# A nanobody against a DUF1841 family protein

The target, a DUF1841 family protein from Betaproteobacteria: MKEYNPESAPEPESWLELDEQERLLLVERYHRLERIKLPNLTMHALFHTIVENQIASNLEPVVGAVERLMKEGLSRHDAVHAVGSVVAEHLFELLKNKPDDDAATTQARYNAAVERLNATSWRGGQR

The starting nanobody: QVQLQESGGGLVQAGGSLRLSCAASGNTYSIYFMGWYRQAPGKEREFVAAILNTGPLKYADSVKGRFTISRDNAKNTVYLQMNSLKPEDTAVYYCASLLNGYWGQGTQVTVSS

Folding the sequences together gives this model.
């Protein structure tokens, strides 16, 4: 894969064959070339890449949420960012609290947060 | 599904050092966020350290300056270097893929006085 564009879902097999560093660099490169100023480009690209990994791995709550958000009027890029905000919140909640849940419970909590996303509240919460 | 296997535990005298390893295997959509937790007998599991694929993220206050988390992304392996060990560091140490909720089986660390 030579180039990444968030408006076009990467081919899952091609995406997953890249190593993690290569995926991160492709996402960083897109945001840099599009002249998007970000206070922490690397962290932004990390959350974005995690969401693309989830989509390529067919994590159905994420795939479904991206499709739903786009039907509600978000671009694919904005839909990926909306899910990325849930990843970021999930990560920082885990760091503040002792995780005492098994994998299924942890996954269910993440899935529920992703399923609660909607385009109206996402747009209203934009900085 | 990710499988995590810890190794490197054992018995060590206070003031000594150990290096724990966590090898990740299997397929998953991400192992970007990894961490170490520990559980002493009769106590709750507690956070030790966390790392992103880009570098260390956080340490528990009780281990700052003594423990170092690192990773080798080519090997999908996370390390915990534990220096200046104290008897209160005695615990089963667990590796975790925190976003996905996968845990290893744990490795015993025993620090004798």

The site is mostly helical. One stretch of the target presents Met43, Leu46, Phe47 and Ile50, and another presents His90, Leu91, Leu94 and Leu95. Acidic Glu20 and polar Asn53 and Gln107 border this greasy surface.

All structures and binding outcomes here come from computer prediction, not experiment. Numbering is sequential along each chain, without an antibody scheme. Each step mutates the parent sequence, the best binder so far.

## The loops facing Glu20, Leu46 and Ile50

Under Thr28→Leu + Leu52→Phe + Gly101→Asn, predicted affinity goes down. In the parent, Leu52 rests on the target's Met43 and Leu46, Gly101 makes a backbone hydrogen bond with its Ala103, and Thr28 has no lasting contact. The variant cannot be placed reliably, so the cause is unclear.

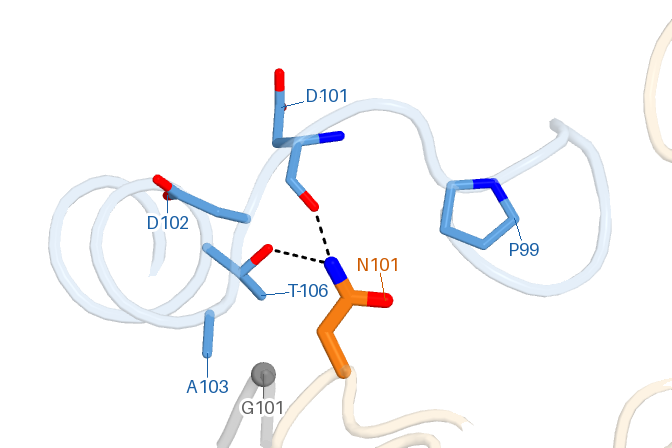
Gly101→Asn near the target's Pro99, Ala103 and Thr106, with old side chains gray, new ones orange and target residues blue. Here and below, any dashes link polar atoms that lie close in one sampled model; the text follows the consensus of the predictions, so the two can differ.

When Tyr32→Leu + Asn53→Gly is applied, binding should strengthen. Leucine keeps tyrosine's packing on the target's Glu20, Thr49 and Ile50, loses Leu46, and hydrogen-bonds to Glu20 through its backbone. Binder position 53 makes little contact either way, while framework Arg71 gains a salt bridge to Glu20. Smaller side chains may let the loops settle better. This becomes the parent sequence.

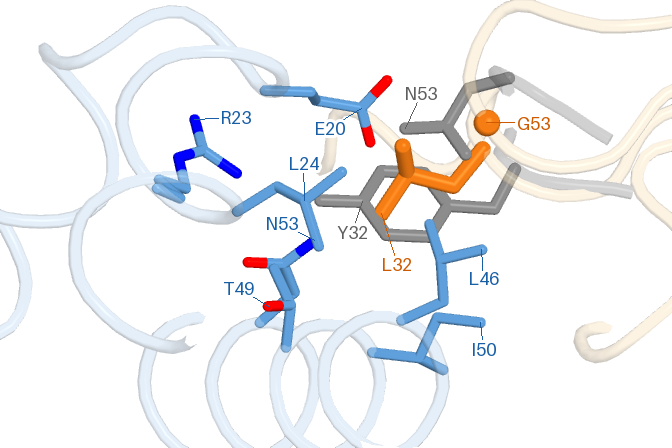
Tyr32→Leu + Asn53→Gly with the target's Glu20, Leu46, Thr49 and Ile50.

Thr28→His + Leu32→His + Leu57→Val is a large predicted regression from the parent. No dependable structure emerges. Histidine brings polarity to Leu32's spot on the target's Ile50, and valine may fall short of the target's Leu91 and Leu95, which Leu57 covers.

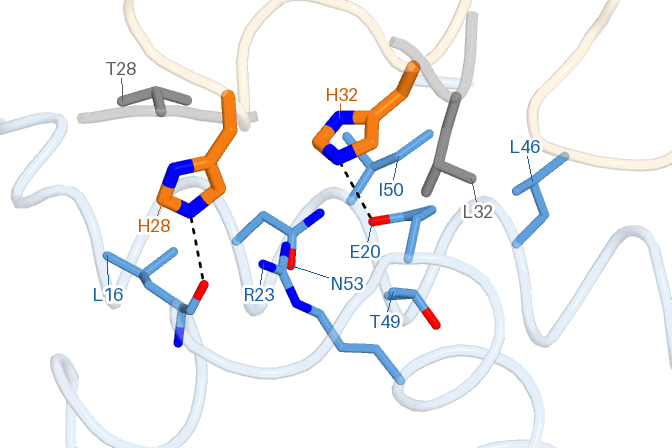
Leu32→His and Thr28→His with the target's Leu16, Glu20 and Ile50.

The Leu32→His + Leu99→Gln + Gly101→Gln variant loses much of the parent's modelled strength. Its position on the target is uncertain. Gly101 only grazes the target, but Leu32 and Leu99 both lie against its Ile50, so polar replacements plausibly strip away hydrophobic packing.

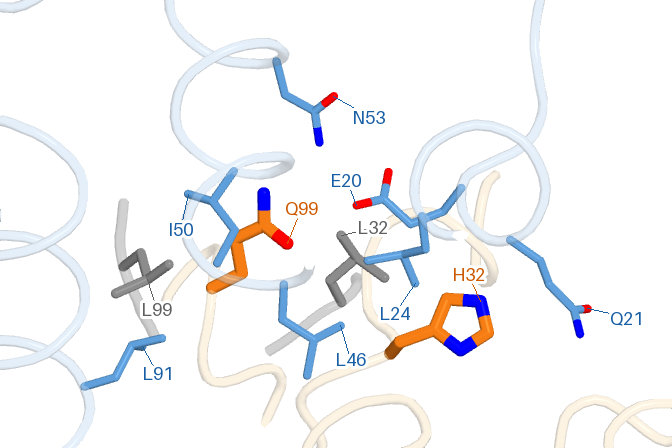
Leu99→Gln and Leu32→His with the target's Glu20, Ile50 and Leu91.

Introduced into this binder, Ile31→Arg + Leu32→Lys is a major setback for predicted binding. Both original residues touch the target's Glu20, so positive charges might seem attractive, yet no convincing complex forms. Burying lysine beside the target's Ile50 may cost more than a salt bridge could repay.

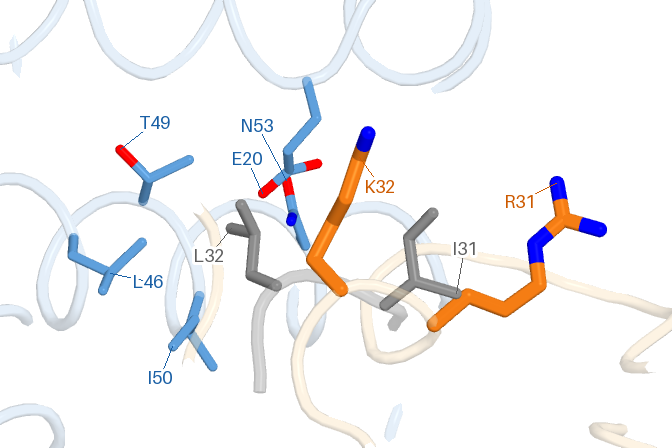
Leu32→Lys + Ile31→Arg with the target's Glu20, Thr49 and Ile50.

## Between the Leu46 and Leu91 helices

With Thr28→Leu + Phe33→Ala + Gly55→Ile, the binder is predicted to hold much more tightly. Alanine keeps phenylalanine's contact with the target's Leu91 but gives up Leu95, which the binder's Ala50 now meets. Lys58 regains a hydrogen bond to that leucine's backbone, and Tyr29 returns to the target's Leu59, although the Arg71 salt bridge goes.

Ile55 adds packing on the target's Thr42 and Met43, while position 28 stays out of contact. Removing the ring may allow closer seating, but the contributions cannot be separated. All three mutations carry forward.

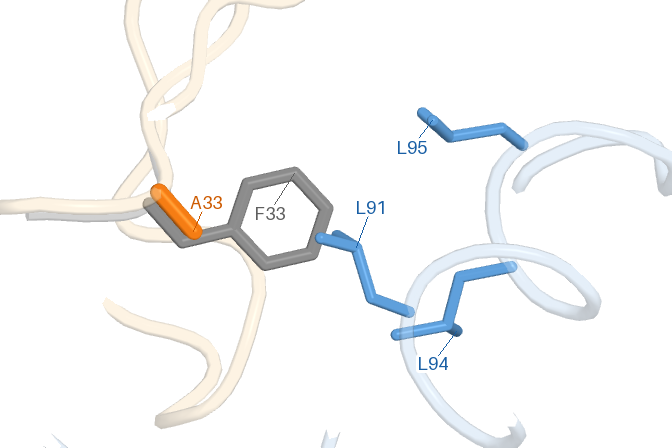
Phe33→Ala with the target's Leu91, Leu94 and Leu95.

Under Leu32→Asp + Ala33→Phe + Gly53→Asn, computed affinity falls. Aspartate hydrogen-bonds to the target's Asn53 but sheds packing and sits close to the like-charged Glu20. The binder's Asn53 bonds to Glu20, and Phe33 reaches the target's Leu94 and Leu95, yet Ala50 and Lys58 both lose Leu95. Repulsion and crowding may outweigh the additions.

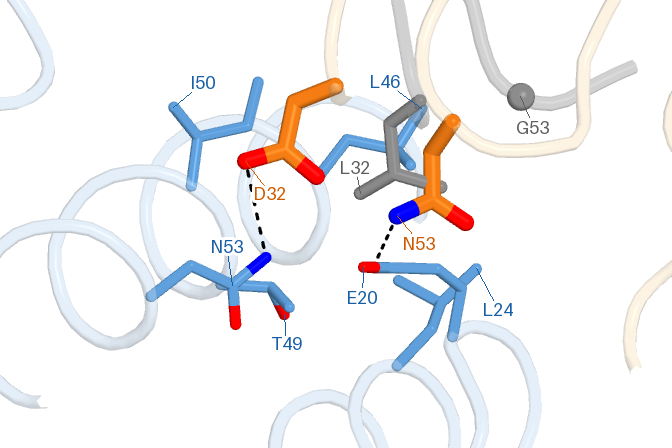
Leu32→Asp and Gly53→Asn with the target's Glu20, Ile50 and Asn53.

When Leu32→Val + Leu52→Tyr + Leu98→Ile is applied, binding should weaken. Valine retains only the target's Glu20. Tyr52 leaves the target's Met43, Phe47 and Leu91 and hydrogen-bonds to Glu20, and the whole binder shifts. Ile98 extends to the target's Leu94 and Leu95, but Ala33, Ala50 and Leu57 lose contacts on that helix.

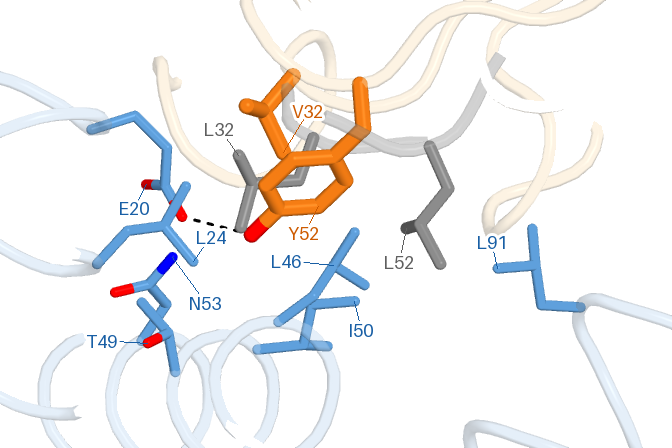
Leu52→Tyr and Leu32→Val with the target's Glu20, Leu24, Leu46 and Ile50.

Tyr29→Trp + Leu32→Met + Gly101→Phe brings no real predicted change, so the parent stays. Tryptophan keeps the target's Gln54 and Leu59, trading Ser57 for Asn53. Methionine, similarly greasy, preserves most of leucine's contacts. Phe101 adds packing on the target's Leu94, Pro99 and Asp101 without a net benefit.

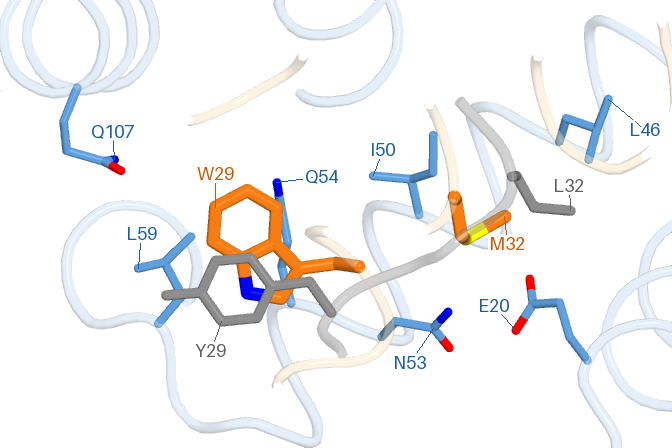
Tyr29→Trp and Leu32→Met with the target's Glu20, Ile50, Gln54 and Leu59.

The Leu52→Phe + Leu98→Pro variant is modelled as far weaker than the parent. Phe52 keeps leucine's partners and adds the target's Ile50, while Pro98 trades the target's Leu91 for Leu94. Ala50 and Lys58 again lose the target's Leu95. The ring may prop the surfaces apart, or proline may distort CDR3.

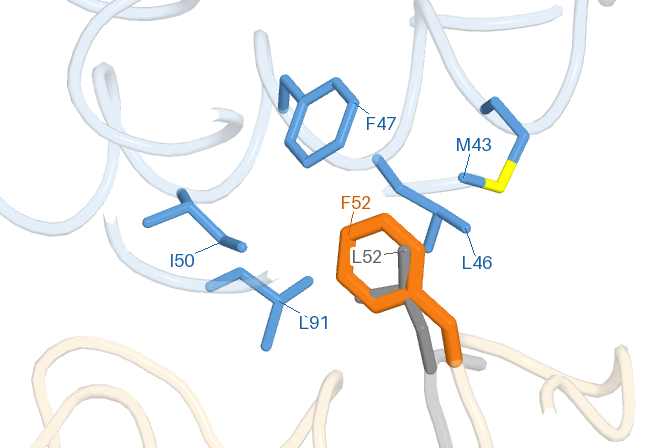
Leu52→Phe with the target's Met43, Leu46, Phe47, Ile50 and Leu91.

In this binder, Asn27→Gln + Ala33→Leu is a severe setback for expected binding. Gln27 merely brushes the target's Leu16. Leu33 touches the target's Leu91 as alanine does, but Leu52 and Leu98 lose that residue and Ala50 loses Leu95. Extra bulk at 33 seems to push its neighbours off the helix.

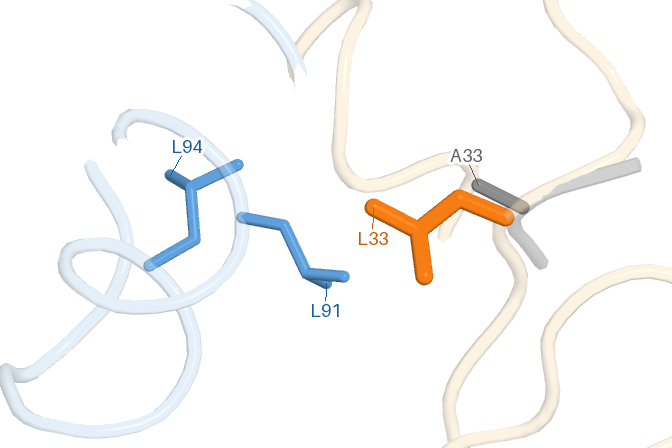
Ala33→Leu with the target's Leu91 and Leu94.

With Tyr29→His + Leu32→Val + Leu52→Phe, the modelled binder holds much less tightly. Histidine gives up tyrosine's packing on the target's Gln54, Ser57 and Leu59, and the shorter valine misses its Leu46 and Thr49. As before, Phe52 adds the target's Ile50 while Ala50 loses Leu95.

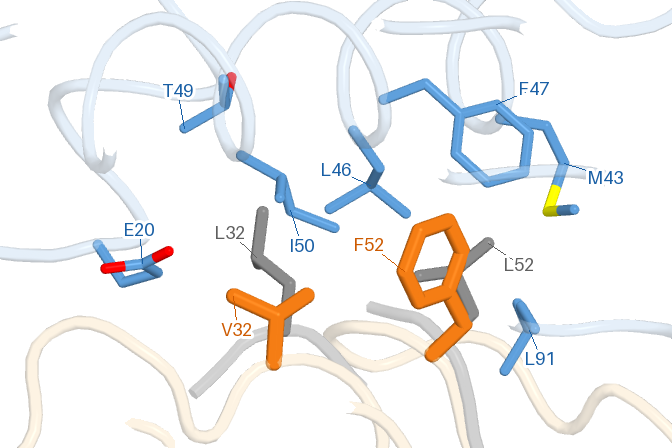
Leu52→Phe and Leu32→Val with the target's Glu20, Leu46, Phe47 and Ile50.

## CDR3 and the neighbouring loops

Under Thr54→Asn + Leu98→Ile + Asn100→Glu, predicted affinity goes up. Ile98 spreads from the target's Leu91 onto Leu94 and Leu95, while Ala33 loosens from Leu91. Position 100, previously uninvolved, now hydrogen-bonds through its backbone to the target's Gln107, and Tyr102 bonds there too. Asn54 only skims the target's Gln21. Ile98 also appeared in a weaker variant, so it guarantees nothing alone. This is the new parent sequence.

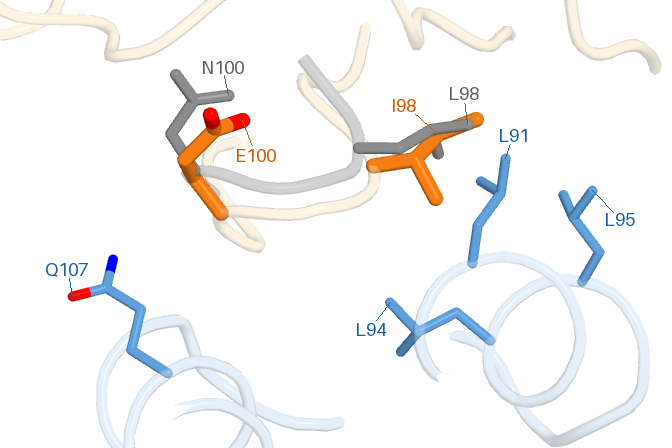
Leu98→Ile and Asn100→Glu with the target's Leu91, Leu94, Leu95 and Gln107.

When Leu28→Pro + Leu32→Thr + Ala33→Pro is applied, binding is expected to weaken. Threonine keeps none of Leu32's contacts, and Tyr29 loses the target's Asn53, Gln54 and Ser57. Pro33 meets the target's Leu91, Ile31 reaches Leu46 and the Arg71 salt bridge returns, apparently too little compensation. Pro28 stays out of contact, though the prolines may reshape CDR1.

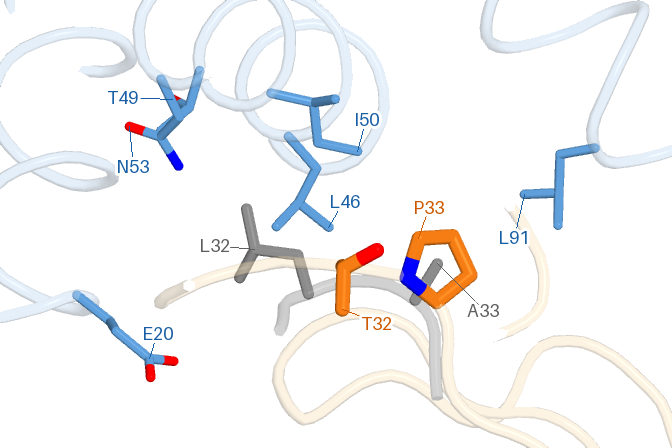
Leu32→Thr and Ala33→Pro with the target's Glu20, Ile50, Asn53 and Leu91.

Gly53→Ile + Leu99→Tyr is a steep predicted regression, with no trustworthy placement. In the parent, Leu99 nestles among the target's Ile50, Val87, His90 and Leu91, where a ring may not fit. Gly53 just brushes the target's Leu46, so isoleucine could crowd that spot too.

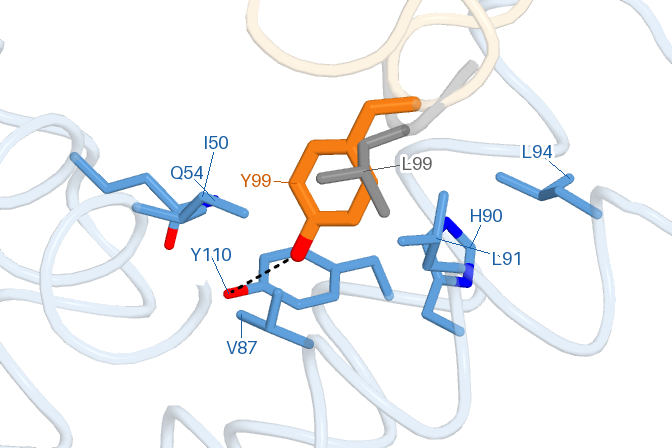
Leu99→Tyr with the target's Ile50, Val87, His90 and Leu91.

The Gly53→Met + Ile55→Leu + Leu99→Trp variant loses a great deal of computed strength. Again the complex is unresolved. Ile55 only lightly touches the target in this parent, so added bulk at 53 or 99 is the likelier cause.

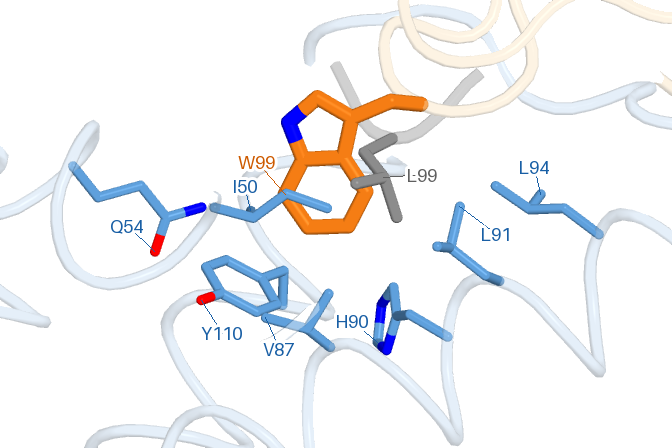
Leu99→Trp with the target's Ile50, Val87, His90 and Leu91.

## The whole interface

The best design carries Thr28→Leu + Tyr32→Leu + Phe33→Ala + Asn53→Gly + Thr54→Asn + Gly55→Ile + Leu98→Ile + Asn100→Glu. It is predicted to bind far better than the start, with a confidently modelled interface.

Its sequence: QVQLQESGGGLVQAGGSLRLSCAASGNLYSILAMGWYRQAPGKEREFVAAILGNIPLKYADSVKGRFTISRDNAKNTVYLQMNSLKPEDTAVYYCASILEGYWGQGTQVTVSS

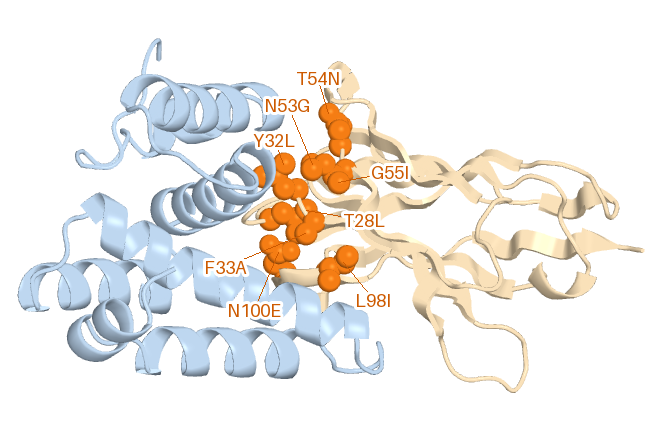
The final complex, target pale blue and binder pale orange, with side chains that differ from the start as orange spheres.

The predictions favor medium-sized aliphatic side chains at the core, though no mutation was tested alone. The binder's Leu32 covers the target's Leu46 and Ile50, with methionine apparently tolerated. Its Leu52 and Leu99 bridge the two helices, and its Leu57 and Ile98 cover the target's Leu91 and Leu95. Small residues at binder positions 33 and 53 seem to leave room for this packing.

Around the edge, the models favor a large aromatic at binder position 29, Lys58 bonded to the backbone of the target's Leu95, and CDR3 hydrogen bonds to its His90 and Gln107. They argue against charged, polar or short residues at 32, bulk at 33 or 53, rings at 52 or 99, and glutamine at 99. Above all, they disfavor adding contact at one position when it pulls the neighbours away from the target's Leu91 and Leu95.